# Nanobody edits against a putative PIN-family toxin

Target, a bacterial putative toxin-antitoxin system toxin component of the PIN family (possibly a single domain of it): MSDSKRFVIDSNLLISRLLLPDSASARAVRCALACGTLLFSKESLTELGQVLQRPKFDRYLTLPERRHFLLLLHRIGQEVVITRRVQACRDPKDDMILEVALNGQAHAIITGDKDLLVLHPYLGVPILTAAQFLETYGSDAAL

Starting binder, a nanobody (VHH): EVQLVESGGGLVQAGGSLRLSCVASGIITDRTVLAWYRQPPGNERDWVATIYGGIIDYADSVKGRFTVSRDNAKNTLYLQMNSLEPEDTATYYCWDFIRDIWGQGTLVTVSS

Here is the predicted structure of the unmutated complex.
């Protein structure tokens, strides 16, 4: 019962939760975390950690706050072991997101990346913008 | 919409104890991720402790002195603070990670 939905969320949308709390992206992230389980791989979580360390975020949150955010996502999410690899995108970081979704049997991928969005649906997995995700799942979150 | 309200702050002498409460207007379950943060005067917020299910993590600076608990029936998170030091002086905030909601804070002042 508690594991009904599984979502992959790209790093930039996860970070929007921190930087732009009133945005559609932030709302989509909160909705996804409330009604489902975040999927990640070791590689995708490492990439998120690297992005969070960029100096441009110093204006918004301290490094310890950003590390705590990453640790909480790791604690509440589900690590996916990557056994099937794909080569569908120009940027390997985008393939990494597809791999998490396929290997973890995700219900959706949430991203603003047009290179991923044009692949919708990828091998049966919907690839949605924040707005599209909220249209589909926003009423289900009870939030 | 959910709101968090902290209480129990006040003035206490070094070595003393204080118990903070954070009452949520919404339902708290074992899946709710709740945390205590504190902001010393003129400084940035510091993480204090987090509770998620049966797991509690503490910042090194408060380990062994502070204890987190919760009462899901009362939608309340607690912070028991023992052996208080002047460096613990801060406004203490309760945070719901998933909903991204902060309380307004309760001031704790530890005098030497």
């Amino acid at each position: 019962m508690s594991d009904s939905k599984r979502f992959v969320i790209d790093s930039n949308l996860l970070i929007s939760r921190l930087l732009l709390p009133d945005s559609a992206s932030a709302r989509a992230v909160r909705c996804a975390l409330a009604c489902g389980t975040l999927l990640f791989s070791k590689e995708s979580l490492t990439e998120l950690g690297q992005v969070l360390q960029r100096p441009k975020f110093d204006r918004y949150l301290t490094l310890p706050e950003r590390r705590h955010f990453l640790l909480l996502l790791h604690r509440i999410g589900q690590e996916v072991v990557i056994t099937r690899r794909v080569q569908a995108c120009r940027d390997p970081k985008d393939d990494m997101i597809l791999e998490v979704a396929l290997n973890g049997q995700a219900h959706a991928i949430i991203t603003g990346d047009k290179d991923l969005l044009v692949l919708h649906p990828y091998l049966g997995v919907p690839i949605l913008t924040a707005a599209q995700f909220l249209e589909t799942y926003g009423s289900d979150a009870a939030l | 919409e959910v709101q968090l309200v902290e209480s129990g702050g006040g003035l206490v002498q070094a070595g003393g104890s204080l118990r903070l409460s954070c009452v949520a207007s919404g339902i708290i379950t074992d899946r709710t991720v709740l945390a205590w943060y504190r902001q010393p005067p003129g400084n940035e917020r510091d993480w204090v402790a987090t509770i998620y299910g049966g797991i509690i993590d503490y910042a090194d600076s408060v380990k062994g002195r502070f204890t987190v608990s919760r009462d899901n029936a009362k939608n309340t998170l607690y912070l028991q603070m023992n052996s208080l030091e002047p460096e613990d002086t801060a406004t203490y905030y309760c945070w719901d990670f998933i909903r991204d909601i902060w309380g307004q804070g309760t001031l704790v002042t530890v005098s030497s």

The site is mostly helical. On the target it includes a hydrophobic group (L33, A34, F69, L71, L72, L73, I76), the arginines R17, R30 and R75, and the polar E65 and H68, along with P64 and the loop residues P21 and T62. The starting binder meets it with CDR2, CDR3 and the framework residues Y37 and W47.

All structures and binding effects described here are computed, and none is measured. Residues are numbered sequentially along each chain, with no antibody numbering scheme. Each round edits the reference, meaning the best design so far, and is compared with it.

## CDR2 and CDR1

Round 1 tests Y52I in CDR2. In this variant, the predicted interaction with the target is essentially preserved. The binder's Y52 rests against the target's R75 and I76, whereas the smaller isoleucine reaches only R75. This suggests that the aromatic ring and its contact with I76 add little here. The starting design remains the reference.

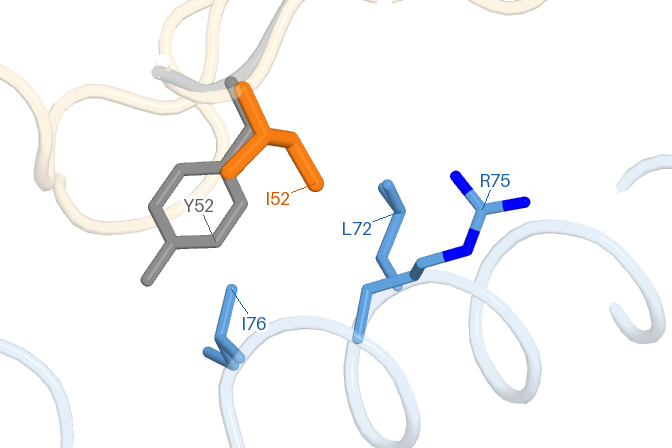
Y52I beside the target's L72, R75 and I76, with the old side chain in gray, the new one in orange and target residues in blue. The close-ups each come from a single predicted structure, whose polar contacts are dashed; a bond that most other predictions lack is treated as absent in the text.

Round 2 brings R31S in CDR1, flagged as a possible loss of predicted affinity. The binder's R31 only grazes the target's G36, and serine makes no lasting contact with the target. A long arginine may offer passing polar interactions that serine cannot reach, but so faint a contact does not really explain the loss. R31 is kept.

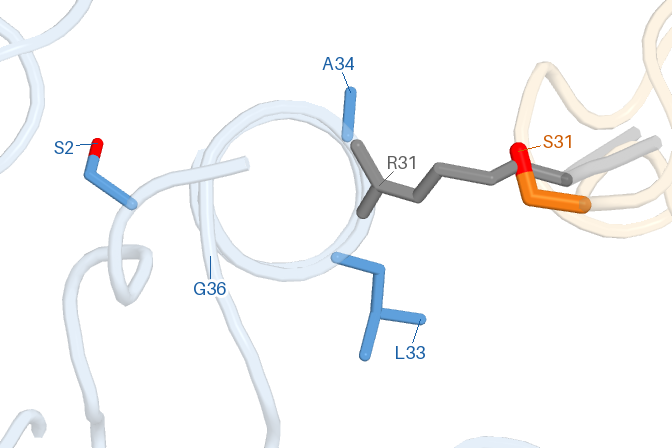
R31S with the target's S2, L33, A34 and G36.

## CDR3 and the target's arginines

Round 3 applies A35P/F97M/R99L, which is predicted to be highly detrimental to binding. In the reference, the binder's F97 in CDR3 sits among the target's R17, F69, L72, L73 and I76, and its backbone hydrogen-bonds to R17. The binder's A35 (CDR1) and R99 (CDR3) merely brush the target's H68 and R30, respectively.

The variant cannot be placed on the target with confidence, so its contacts are unknown. Methionine may fill the hydrophobic patch less well than a flat ring, and proline may distort the strand at the end of CDR1, but the effects cannot be separated. None of these edits is kept.

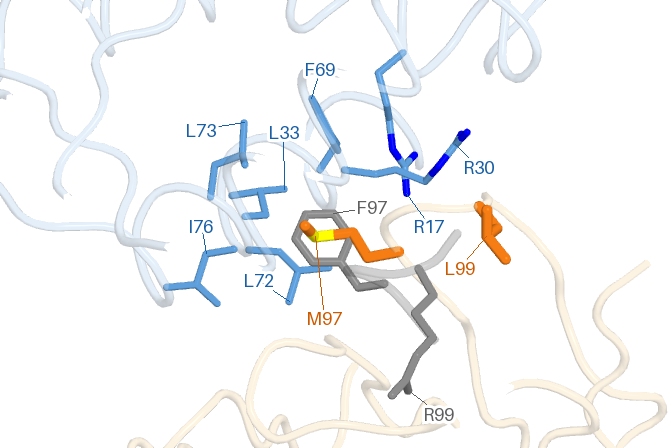
F97M and R99L with target residues including R17, R30, F69, L72 and I76.

In round 4, the D57K variant has a greatly weakened predicted interaction with the target. The binder's D57 in CDR2 forms a salt bridge with the target's R75, and with lysine there is no reliable model of the complex. The likely reason is that the edit removes an attraction and puts a positive charge in its place, facing the arginine. D57 stays.

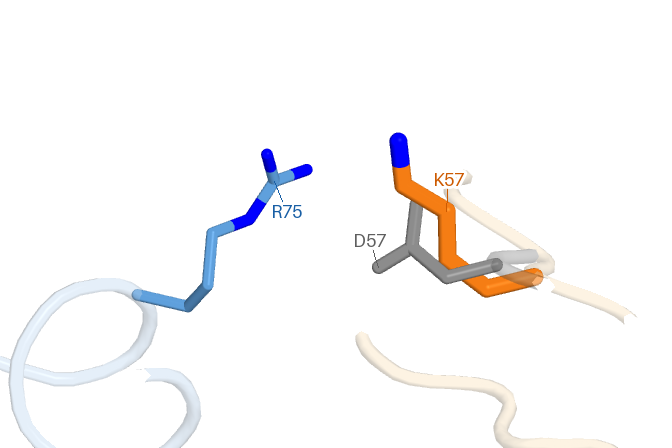
D57K with the target's R75.

The flag on round 5, Y52E/I98K/R99E, is a possible large drop in computed affinity. Before the edits, the binder's Y52 lies against the target's R75 and I76, its I98 against L33 and A34, and its R99 at the fringe of R30. Afterwards the binding arrangement is uncertain.

Glutamates near arginines might look attractive, but this set also puts charges where uncharged side chains meet hydrophobic surface. Lysine against the target's L33 and A34 is a plausible cost, though no variant tests it alone. The reference is unchanged.

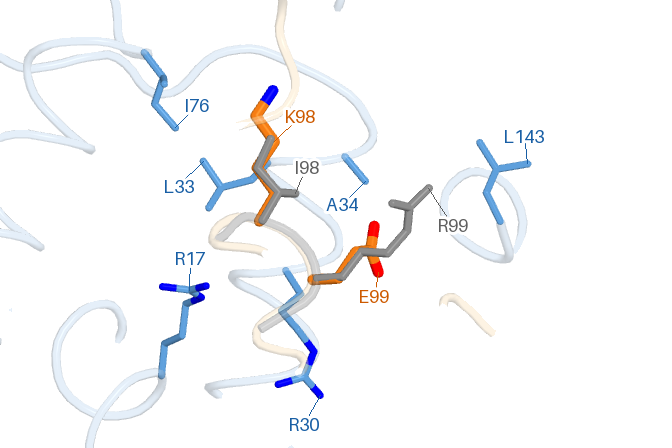
I98K and R99E with target residues including R17, R30, L33 and A34.

Round 6, I55L/F97M/R99F, is predicted to harm binding severely. The binder's I55 in CDR2 has only a glancing contact with the target's R75, as R99 does with R30, while F97 is surrounded by the hydrophobic patch. Again no dependable complex emerges. This set shares F97M with round 3, which casts suspicion on losing the ring, but both sets also replace R99 with a hydrophobic residue. The edits are dropped.

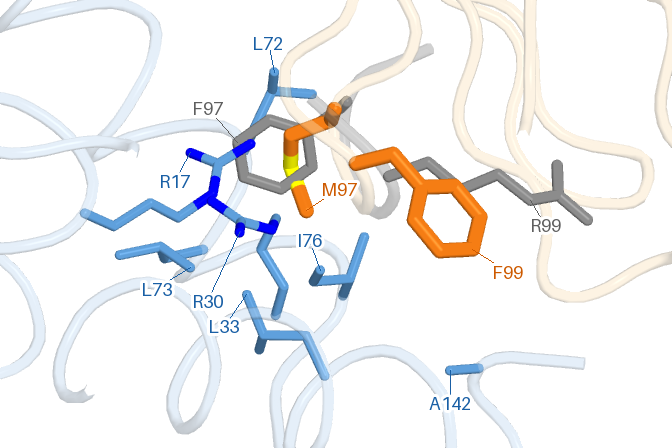
F97M and R99F with target residues including R17, R30, L33, L72 and I76.

With D100E in round 7, the modelled interaction with the target is weakened. The binder's D100 in CDR3 lies against the target's R17 and forms a salt bridge with it. Glutamate keeps both contacts and extends them to R30, so the design fares worse despite a new salt bridge. The contacts do not account for this, though a longer, more flexible side chain may cost more to hold in place. D100 is retained.

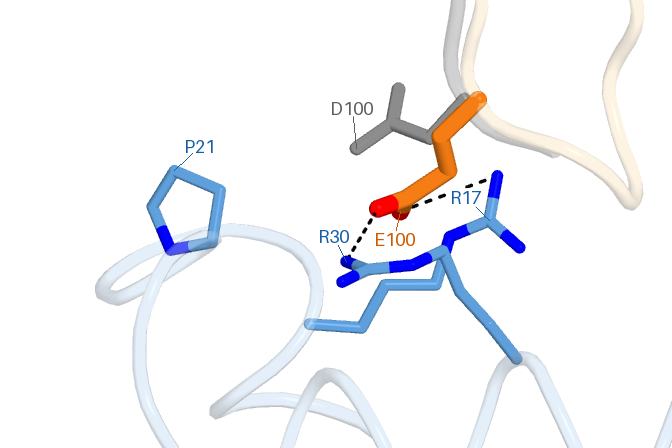
D100E with the target's R17, P21 and R30.

Round 8 raises a flag on D57Y for a possible large loss of predicted affinity. Tyrosine still lies against the target's R75, but the salt bridge made by the binder's D57 is gone. Taken with D57K, this suggests that the position needs a negative charge, and that simple contact with the arginine is no substitute. The starting design is still the reference.

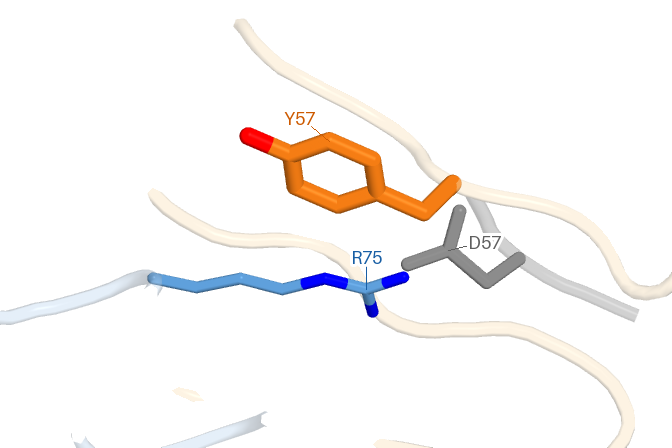
D57Y with the target's R75.

## The R75 edge and CDR1

Round 9 combines Y52I/I55R/D57E, all in CDR2, and is predicted to be beneficial for binding. The binder's E57 maintains the salt bridge with the target's R75. As in round 1, I52 touches R75 and gives up the tyrosine's contact with I76. R55 replaces a marginal isoleucine contact with a positive charge close to R75, which would ordinarily be unfavorable.

Y52I alone was about neutral, so the gain presumably involves the other edits or the combination. Glutamate may reach R75 more comfortably and offset the nearby R55, but neither edit is tested alone. This variant becomes the reference, carrying all three edits forward.

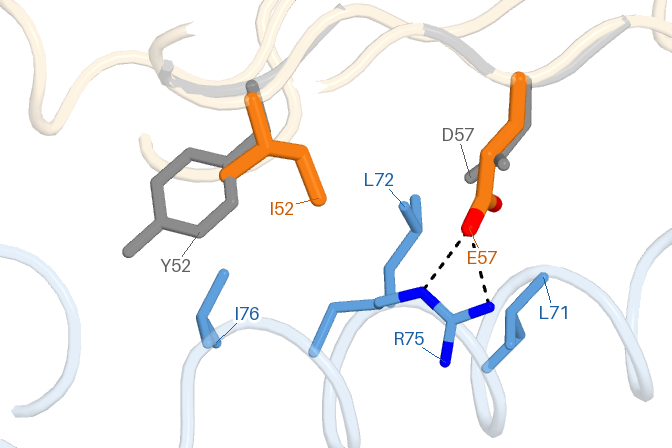
Y52I and D57E with the target's L71, L72, R75 and I76.

In the I52W variant of round 10, the computed interaction with the target is weakened. Tryptophan touches the target's I76 as well as R75, and the binder's E57 gains packing against R75. However, the hydrogen bond from the binder's T50 to the target's H68 disappears. The bulky ring may shift CDR2 enough to cost more than it adds, and as in round 1, reaching I76 brings no evident advantage. I52 stays.

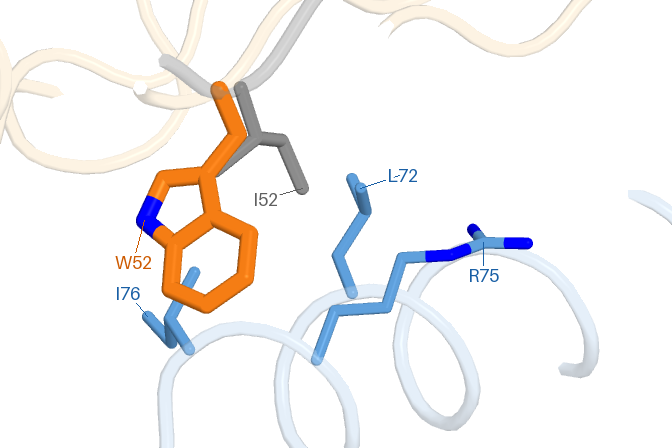
I52W with the target's L72, R75 and I76.

Round 11 tests T32S in CDR1, which is flagged as a possible gain in predicted affinity. Neither threonine nor serine is in sustained contact with the target, so the interface offers no direct explanation. Removing a methyl group may let the loop settle differently. S32 joins the reference.

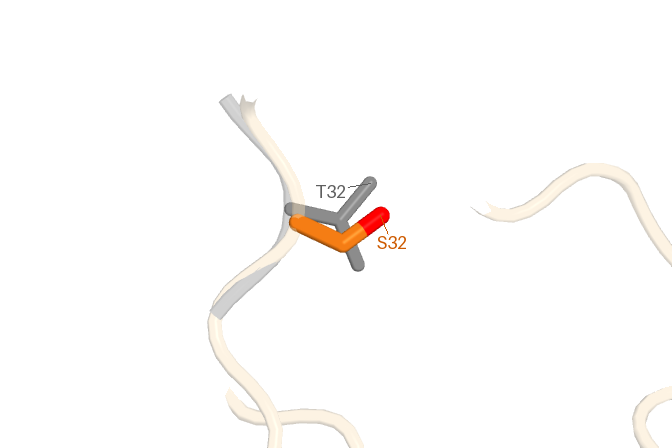
T32S, with no target residue near enough to be drawn.

## The faces around R17 and H68

Round 12 applies D100E to the updated reference, where it is predicted to be strongly detrimental to binding. As before, aspartate pairs with the target's R17, while glutamate packs and forms salt bridges with both R17 and R30. Seeing a loss in both backgrounds supports a preference for the shorter acid, even though the contacts alone would suggest the opposite. D100 is kept.

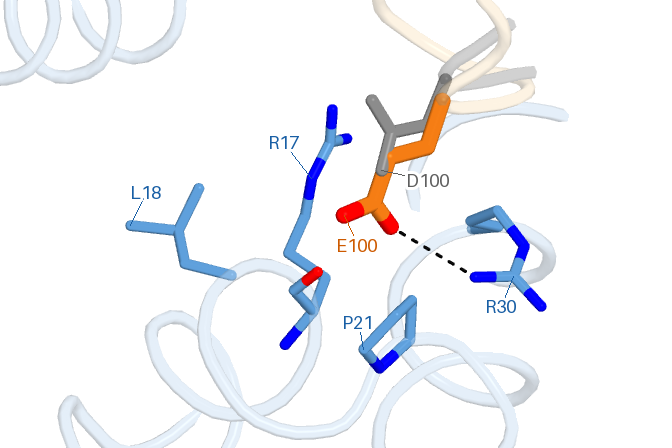
D100E with the target's R17, L18, P21 and R30.

In round 13, F97V leaves the predicted interaction with the target much weaker. The binder's F97 spans the target's R17, F69, L72, L73 and I76, and with valine the complex has no trustworthy arrangement. Here the position is changed on its own, so the loss can be assigned to it. Valine is hydrophobic but short and branched, and probably cannot fill the space the ring occupies. F97 remains.

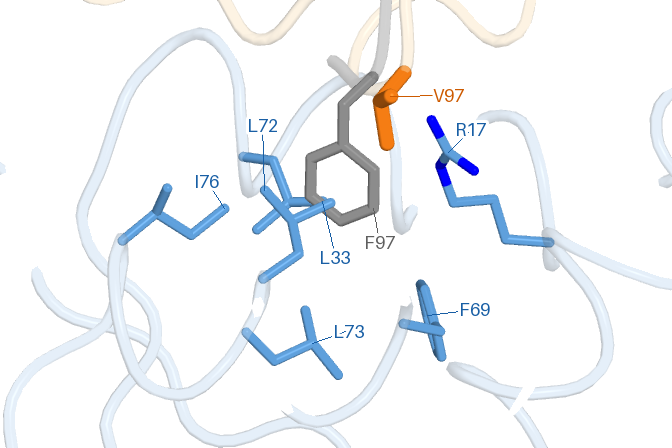
F97V with the target's R17, L33, F69, L72, L73 and I76.

The flag on round 14, T50H in CDR2, is a possible gain in modelled affinity. The binder's T50 hydrogen-bonds to the target's H68. Histidine keeps a hydrogen bond to that residue and also packs against H68, L71 and L72, so it seems to fill spare room without sacrificing the polar partner.

Elsewhere, the binder's D100 gains contact with the target's R30, and the binder's R31 loses a hydrogen bond that it makes in the reference to the backbone of the target's A34. H50 is carried forward into the new reference.

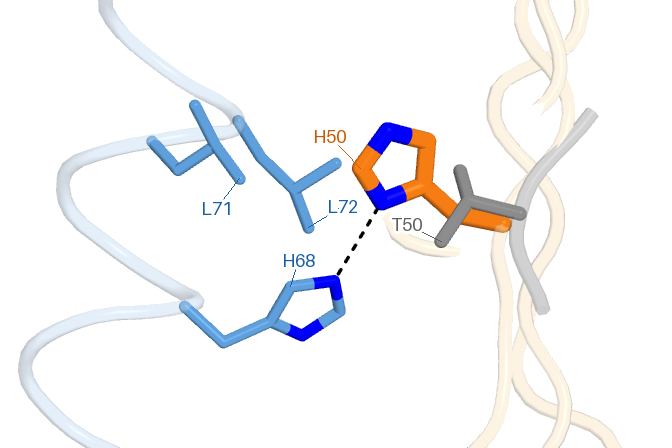
T50H with the target's H68, L71 and L72.

Round 15, R55T/F97Y/R99V, is predicted to be very damaging to binding. In the reference, the binder's R55 lies against the target's R75 despite their like charges, F97 occupies the hydrophobic patch, and R99 skims the target's R30. The variant yields no credible placement. Tyrosine keeps the ring but may push a hydroxyl into nonpolar surroundings, although the loss of either arginine could also contribute. The set is not kept.

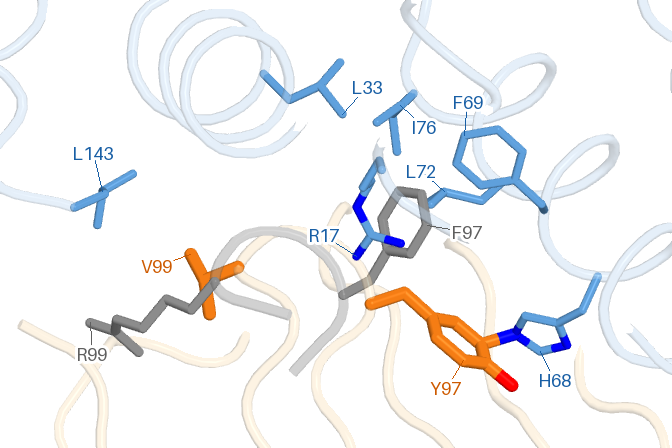
F97Y and R99V with target residues including R17, L33, F69, L72 and I76.

## The assembled interface

The best design overall is the round 14 variant, which carries T32S/T50H/Y52I/I55R/D57E: EVQLVESGGGLVQAGGSLRLSCVASGIITDRSVLAWYRQPPGNERDWVAHIIGGRIEYADSVKGRFTVSRDNAKNTLYLQMNSLEPEDTATYYCWDFIRDIWGQGTLVTVSS

Its predicted binding is far better than that of the starting design, and its interface is modelled with confidence. In this model the binder's I52 touches the target's I76 as well as R75. The binder's framework also contributes: Y37 and W47 flank the target's H68, E44 rests on T62, and R45 forms a salt bridge with E65.

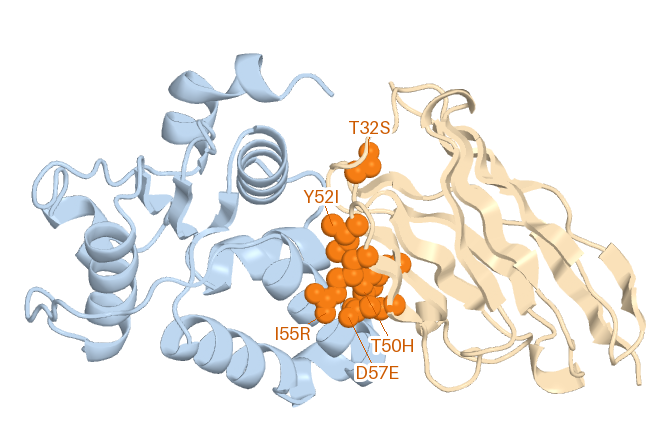
The whole final complex, with the target in pale blue, the binder in pale orange and the side chains that differ from the start as orange spheres.

## What the target wants from a binder

The predictions favor phenylalanine at binder position 97, set into the target's F69, L72, L73 and I76, with its backbone bonded to R17. Beside it, the binder's W95 covers the target's L72 and I98 covers L33 and A34, although neither is tested alone.

They also favor acids facing the target's arginines: aspartate at binder position 100 for R17, and aspartate or glutamate at 57 for R75. At binder position 50 they prefer histidine, which both hydrogen-bonds to the target's H68 and packs on the surrounding helix. Position 52 accepts isoleucine or tyrosine. Serine is preferred at 32 for reasons the contacts leave open, and R55 is supported only as part of a combination.

The edits to avoid, according to the predictions, are shrinking F97, removing or reversing the charge at 57, lengthening D100, placing tryptophan at 52 and trimming R31 to serine. Every set that replaces F97 or R99 fares poorly, though R99 is never changed alone. Added contacts, even salt bridges, do not reliably improve predicted binding to this target.